How can a small protein grip a helical surface where negatively charged glutamates lie among positively charged arginines and patches of nonpolar side chains? That is the problem posed by this site on an RNase III domain-containing protein from Verrucomicrobiales.

Target sequence: MNRHIDKATEERLRIEAWVGDAILALYVREWILAEEGAINGKLFVEFTSNDFLRRTGNATGVEAEIGRMFKAEGLEAAYAWIEQNLRPRMEERWHTLRRKALR

Starting sequence of the 84-residue minibinder: SQRQKNYRIHISGTKNSIKYYKNRLKKLQNSPKAGSPSIKKYAANVKTLIKRRQKELKELQALFKEVKAADAAAIAAGIDPDDQ

Co-folded model of the target and the binder:
Amino acid sequence: MNRHIDKATEERLRIEAWVGDAILALYVREWILAEEGAINGKLFVEFTSNDFLRRTGNATGVEAEIGRMFKAEGLEAAYAWIEQNLRPRMEERWHTLRRKALR
Amino acid sequence: SQRQKNYRIHISGTKNSIKYYKNRLKKLQNSPKAGSPSIKKYAANVKTLIKRRQKELKELQALFKEVKAADAAAIAAGIDPDDQ
């Protein structure tokens, strides 16, 4: 039961999510450039949106986990987390869009 | 035709994705932390992704050949491939 989150815990989560947001943005932008060869702002907004992240967990919590992983183990560990926990849904959605574009 | 252009874009993107993951795998294998459980798991996932992207590339190339054949048939019949 999570009725009490003190101010220090809330601030720590916000700081971690602040960092995690930037790392997720970098990952998604690099992935879109690699897969499509061009900027796609609409897809970027979708894959970094709170609605999209909520399919995995609380959106701030997801970003905080990425930031925590980065701080503890570096960029490759944070990317590993994204690859395992977010990438399958990104890939599924992207394949759906690709099939529509190829018709 | 527009379908051929779209297939060329996606084939190029898939080739670039394979290159990206091969480079990522090389960096993970050369990392000072290469022995750690999280890096070993990431490297294994990247190897799986490379194999999957290579399979997807073969499928895209096969479909692209079908699109080229369909476009050629349409042209021979006096039909604009983009109006199909």

All structures and binding outcomes here are computed predictions, with no measurements behind them. Each candidate is made from, and compared with, the working design, meaning the best so far. Substitutions are always in the binder, and target residues are identified as such.

## Candidate 1

Ser17, in helix 1, hydrogen-bonds to target Glu35. What verdict describes the predicted effect of Ser17 to Ala on binding?

Result: Improvement. The substitution is kept. Ala17 rests against target Glu35, and its backbone hydrogen-bonds to that of target Ala34. A small, helix-favoring side chain probably suits this close approach.

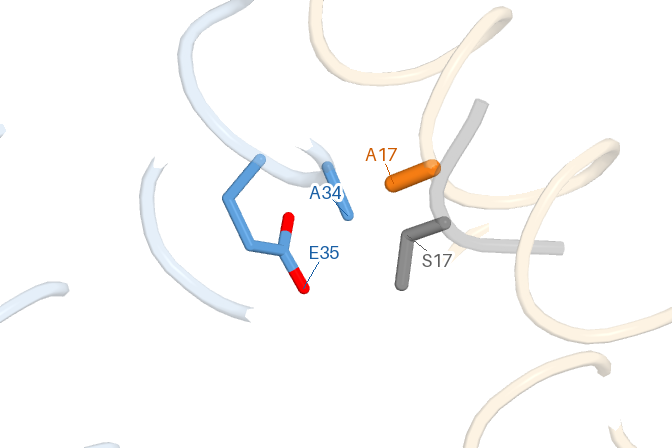
Ser17 to Ala beside target Ala34 and Glu35, with the old side chain gray, the new one orange and target residues blue. Throughout, dashed lines are the polar contacts of just the one model drawn; the description keeps to bonds found in a majority of the models.

## Candidate 2

Tyr42, in helix 2, lies against target Tyr79, Ala80 and Glu83. What is the expected outcome of Tyr42 to Asp?

Result: Probably much weaker binding, so Tyr42 stays. No reliable bound arrangement emerges. Aspartate likely sacrifices the ring's broad packing while bringing negative charge toward target Glu83.

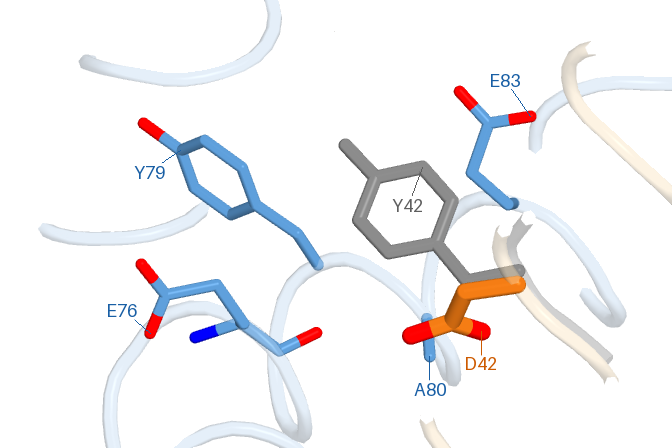
Tyr42 to Asp, overlaid on the earlier pose, with target Glu76, Tyr79, Ala80 and Glu83.

## Candidate 3

In helix 1, Ile9 has no stable partner and His10 touches target Arg98 and Leu102; in helix 2, Ile39 touches target Glu76. On a budget reserved for improvements, do Ile9 to Lys, His10 to Phe and Ile39 to Leu together qualify?

Result: They qualify; predicted binding rises, and all three are kept. Phe10 additionally reaches target Ala101, Leu39 keeps the old contact and Lys9 remains unpartnered. Binder Asn16 gains a hydrogen bond to the backbone of target Ala34. Better nonpolar packing is plausible, though no substitution is isolated.

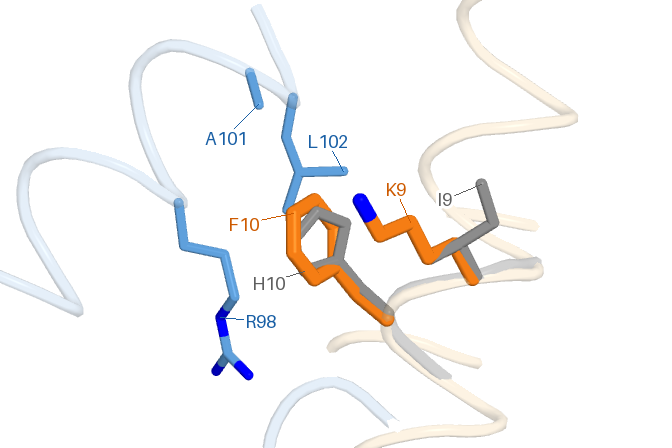
His10 to Phe and Ile9 to Lys, with target Arg98, Ala101 and Leu102.

## Candidate 4

Lys33, in a loop, hydrogen-bonds to the backbone of target Glu73. Is Lys33 to Arg predicted to bind worse than the working design?

Result: No, about equally, and it is not adopted. Arginine trades the hydrogen bond for packing against the same residue, suggesting that either positive side chain serves.

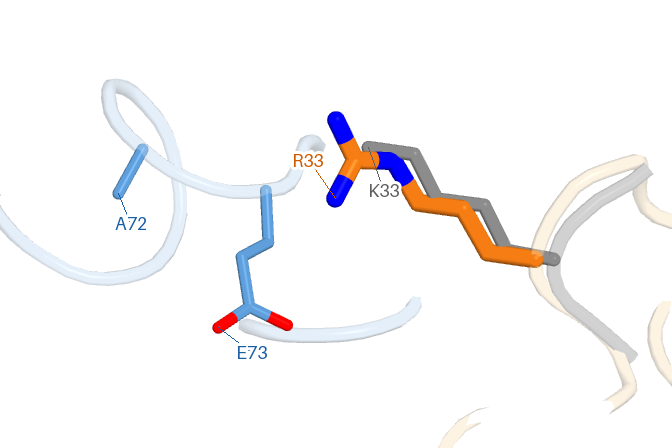
Lys33 to Arg, with target Ala72 and Glu73.

## Candidate 5

Arg53, in helix 2, forms salt bridges with target Glu35 and Glu91, near the like charge of target Arg87. Does Arg53 to Phe tighten or loosen the modelled complex?

Result: It loosens it greatly, so Arg53 stays. Phenylalanine meets target Glu91 and His95, the binder shifts, and binder Asn6 and Asn16 lose their hydrogen bonds to the target backbone. Packing apparently cannot replace the charge pairing.

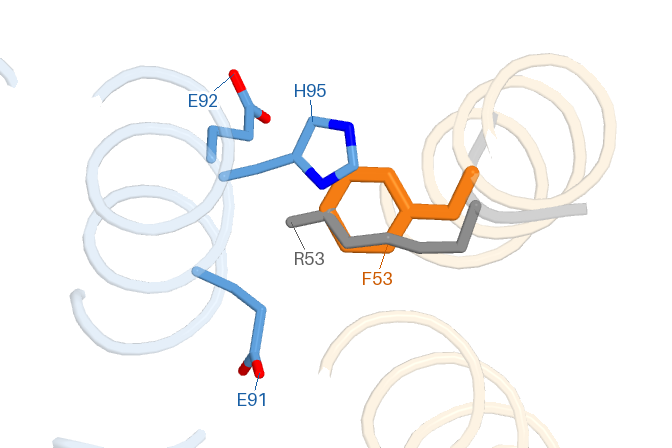
Arg53 to Phe, with the old binder overlaid on the new pose, beside target Glu91, Glu92 and His95.

## Candidate 6

Tyr21, in helix 1, hydrogen-bonds to target Trp31, Glu35 and Arg87. In helix 2, Ser38 grazes target Glu73, Ala77 and Ala80; Arg53 bridges target Glu35 and Glu91; and Glu56 engages target His95 and Arg98, close to target Glu91. What word sums up the predicted effect of combining Tyr21 to Arg, Ser38 to Thr, Arg53 to Lys and Glu56 to Asp?

Result: Improvement. All four are kept. Arg21 and Lys53 each form salt bridges with target Glu35 and Glu91, while Thr38 hydrogen-bonds to target Glu73. The shorter Asp56 still pairs with target Arg98 but no longer crowds target Glu91. Better charge matching may explain the joint gain.

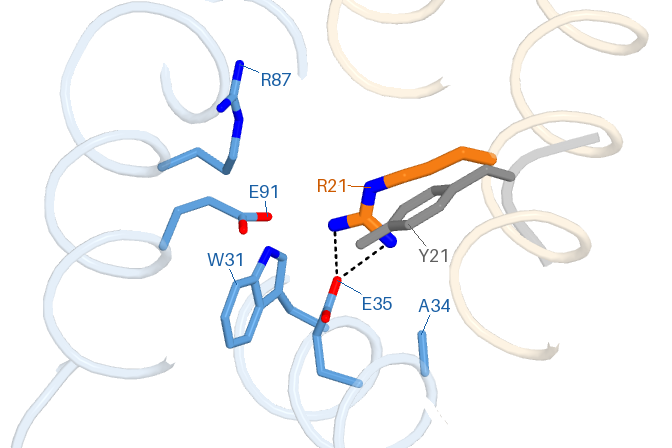
Tyr21 to Arg, with target Trp31, Glu35, Arg87 and Glu91.

## Candidate 7

Tyr7, in helix 1, leans on target Leu102. What outcome is expected from Tyr7 to Phe?

Result: Probably unchanged binding, and Tyr7 stays. Phenylalanine makes the same contact, so the hydroxyl seems dispensable.

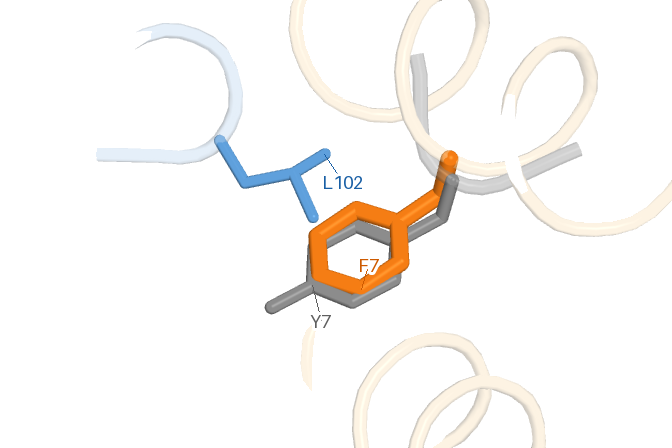
Tyr7 to Phe, with target Leu102.

## Candidate 8

Ala17 sits against target Glu35. If only improvements merit the expense, does Ala17 to Leu qualify?

Result: It does not; predicted binding falls. Leucine touches target Trp31 as well as Glu35, but binder Arg21 loses its salt bridge to target Glu35 and approaches target Arg87. The bulk probably disrupts neighboring charge pairs.

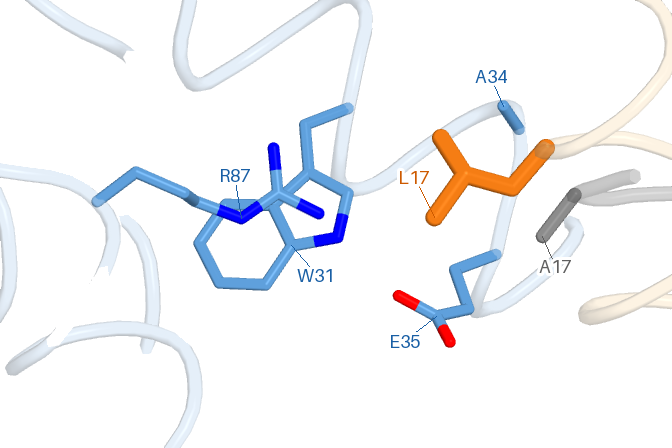
Ala17 to Leu, with target Trp31, Ala34, Glu35 and Arg87.

## Candidate 9

Tyr7 touches target Leu102, Leu49 in helix 2 touches target Arg87, and Lys53 bridges target Glu35 and Glu91. Is a candidate with Tyr7 to Arg, Leu49 to Val and Lys53 to Leu predicted to bind worse?

Result: Yes, far worse, and it is dropped. The model finds no dependable placement. Losing the charge at position 53 is a likely cause, given candidate 5, but the other substitutions may contribute.

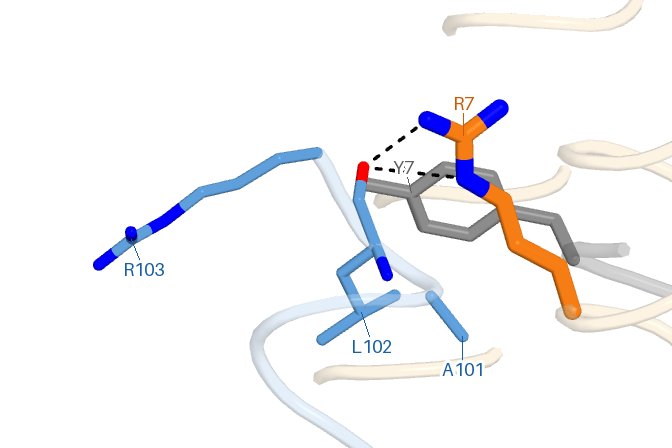
Tyr7 to Arg, with target Ala101, Leu102 and Arg103.

## Candidate 10

Lys33 hydrogen-bonds to the backbone of target Glu73. In helix 2, Leu49 touches target Arg87, and Arg52 lies near that same positive residue. Do Lys33 to Arg, Leu49 to Val and Arg52 to His together tighten or loosen the modelled complex?

Result: They tighten it and enter the working design. Arg33 brushes target Glu73, Val49 still touches target Arg87, and His52 has no lasting contact. Relief of charge repulsion may help, although it is not tested separately.

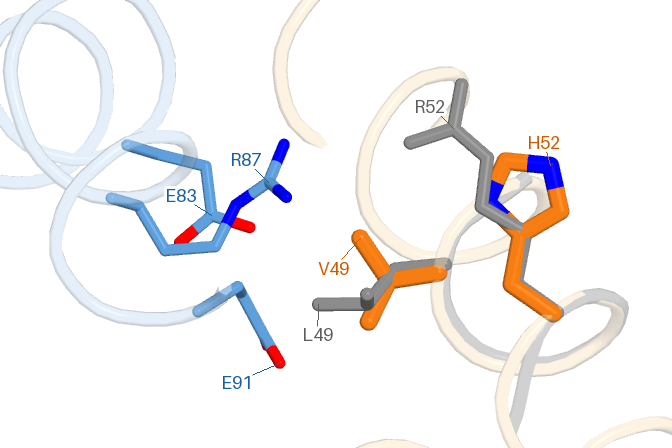
Leu49 to Val and Arg52 to His, with target Glu83, Arg87 and Glu91.

## Candidate 11

Lys53 pairs with target Glu35 and Glu91. What is the predicted consequence of Lys53 to Leu alone?

Result: Decline, and a large one, so Lys53 stays. Leucine only skims target Glu35, and binder Arg21 also loses its bridge to that residue. This strengthens the case for a positive charge at position 53.

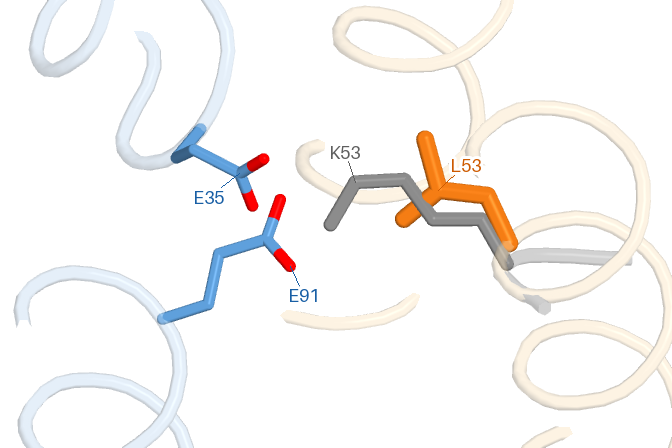
Lys53 to Leu, with target Glu35 and Glu91.

## Candidate 12

Arg24, in helix 1, forms salt bridges with target Glu30 and Glu76 and rests on target Tyr79. What is expected from Arg24 to Leu?

Result: Probably unchanged binding, and Arg24 stays. Leu24 has no stable contact, while binder Tyr20 loses its hydrogen bond to target Glu30 and binder Leu28 leaves target Glu76. The contacts do not explain this tolerance.

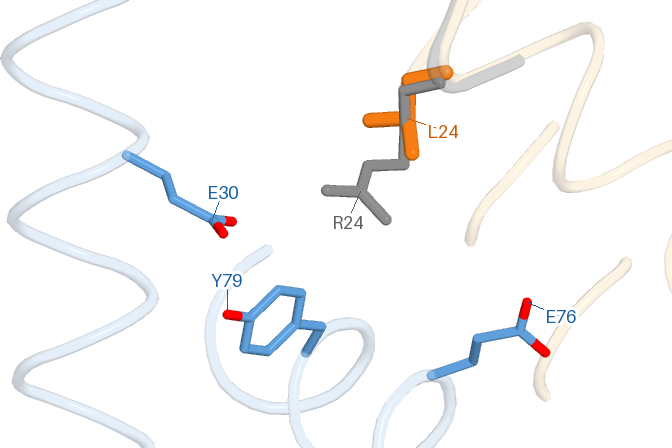
Arg24 to Leu, with target Glu30, Glu76 and Tyr79.

## Candidate 13

In helix 1, Tyr20 hydrogen-bonds to target Glu30 and lies against it and target Ala34, while Leu28 touches target Glu76. Leu60, in helix 2, touches target Arg98. With funds only for better binders, does combining Tyr20 to Phe, Leu28 to Ile and Leu60 to Phe qualify?

Result: It does not; predicted binding drops. Phe20 keeps the packing without the hydrogen bond, and Ile28 loses contact. Phe60 additionally reaches target Leu102, but binder Phe10 leaves target Trp94. Together the losses seem to outweigh the gain.

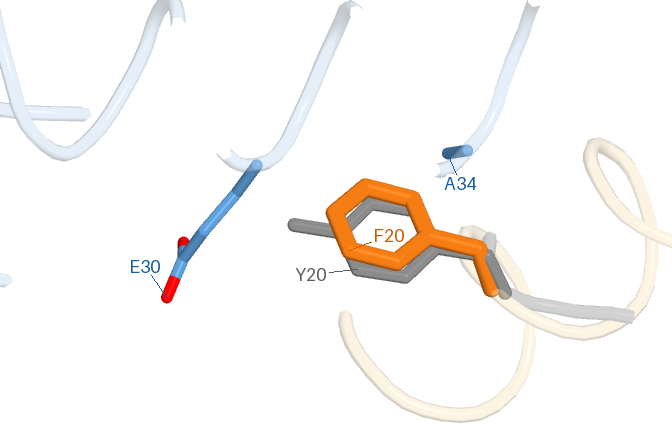
Tyr20 to Phe, with target Glu30 and Ala34.

## Candidate 14

In helix 1, Asn16 hydrogen-bonds to the backbone of target Ala34, Arg21 pairs with target Glu35 and Glu91, and Arg24 with target Glu30 and Glu76. Is predicted binding worse with Asn16 to Ser, Arg21 to His and Arg24 to Lys?

Result: Yes, and none is kept. Ser16 and His21 only graze target Ala34 and Glu35 respectively, and Lys24 switches to target Glu83. Since position 24 tolerates leucine, the other two substitutions are likelier causes.

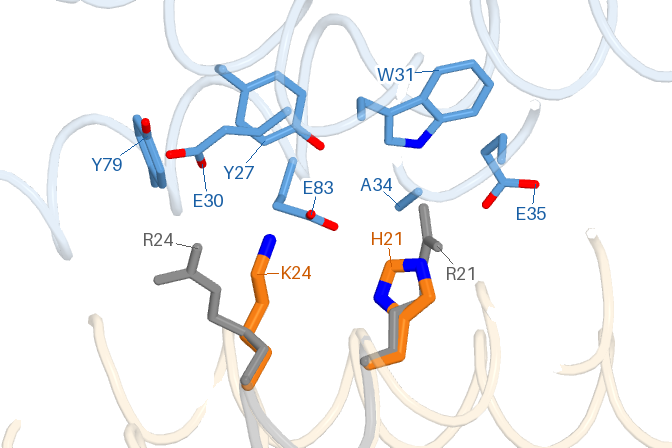
Arg24 to Lys and Arg21 to His, with target residues including Glu30, Glu35, Tyr79 and Glu83.

## Candidate 15

Along helix 1, Gly13 brushes target Ala34 and Glu35, Ala17 touches target Glu35, and Tyr20 engages target Glu30 and Ala34. Do Gly13 to Gln, Ala17 to Arg and Tyr20 to Asn together tighten or loosen the modelled complex?

Result: They loosen it greatly and are dropped. Gln13 makes only glancing contacts, and Asn20 hydrogen-bonds to the backbone of target Ala34. Arg17 pairs with target Glu35, but binder Arg21 loses target Glu35 and Glu91, turning toward target Glu83 and Arg87. Crowding, as suspected in candidate 8, may contribute.

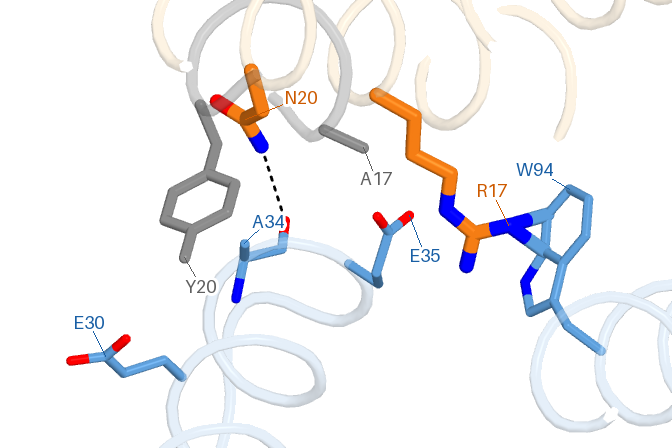
Ala17 to Arg and Tyr20 to Asn, with target Glu30, Ala34, Glu35 and Trp94.

## Candidate 16

Tyr20 contacts target Glu30 and Ala34, Val49 touches target Arg87, and Arg21 and Lys53 both bridge target Glu35 and Glu91. Which word describes the predicted effect of combining Tyr20 to Leu, Arg21 to Val, Val49 to Ile and Lys53 to Val?

Result: Decline. It is steep, and nothing is kept. No trustworthy complex emerges, plausibly because the two target glutamates lose both positive partners.

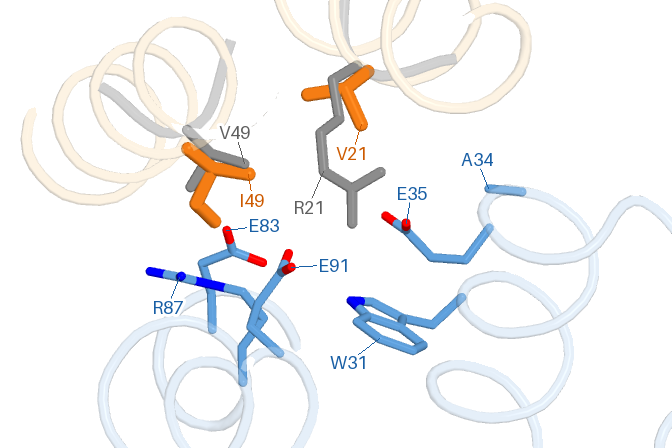
Val49 to Ile and Arg21 to Val, overlaid on the earlier pose, with target Glu35, Glu83, Arg87 and Glu91.

## Candidate 17

In helix 1, Arg24 contacts target Glu30, Glu76 and Tyr79; Lys27 grazes target Glu76, and Leu28 rests against it. What is expected from Arg24 to Gln, Lys27 to Glu and Leu28 to Pro together?

Result: Probably diminished binding, so the working design stands. None of the new residues holds a contact, the binder shifts, and binder Arg21 loses its bridge to target Glu91. Proline may distort the helix, and the acidic surface may repel the new glutamate.

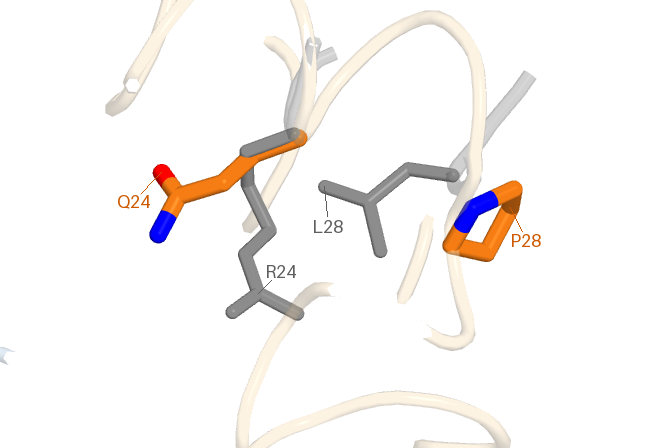
Arg24 to Gln and Leu28 to Pro, with the old binder overlaid on the new pose and no target residue near enough to draw.

## What the predictions favor

The best design overall is candidate 10, which also carries the substitutions from candidates 1, 3 and 6. It is predicted to bind far better than the starting design, with a confidently modelled interface.

Final sequence: SQRQKNYRKFISGTKNAIKYRKNRLKKLQNSPRAGSPTLKKYAANVKTVIKHKQKDLKELQALFKEVKAADAAAIAAGIDPDDQ

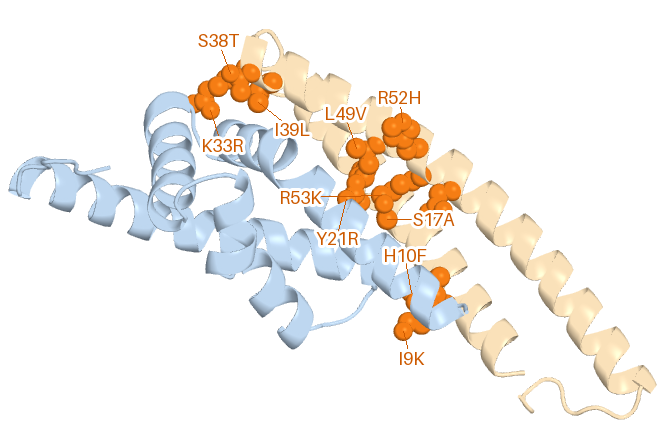
The final complex, with the target pale blue, the binder pale orange and side chains that differ from the start as orange spheres.

The predictions favor positive side chains facing target Glu35 and Glu91: lysine or arginine at binder position 53 and, on evidence from combined substitutions, arginine at 21. They also favor a small alanine at 17 and the aromatic Tyr42 against target Tyr79, Ala80 and Glu83.

Support is less direct for binder Phe10 against target Trp94, Arg98, Ala101 and Leu102, for hydrogen bonds from binder Asn16, Tyr20 and Thr38, and for binder Asp56 opposite target Arg98. Binder positions 7, 24 and 33 tolerate the single substitutions tried.

To preserve predicted binding, avoid nonpolar residues at 53, bulk at 17 and aspartate at 42, and be wary of proline within helix 1 or positive charge beside target Arg87.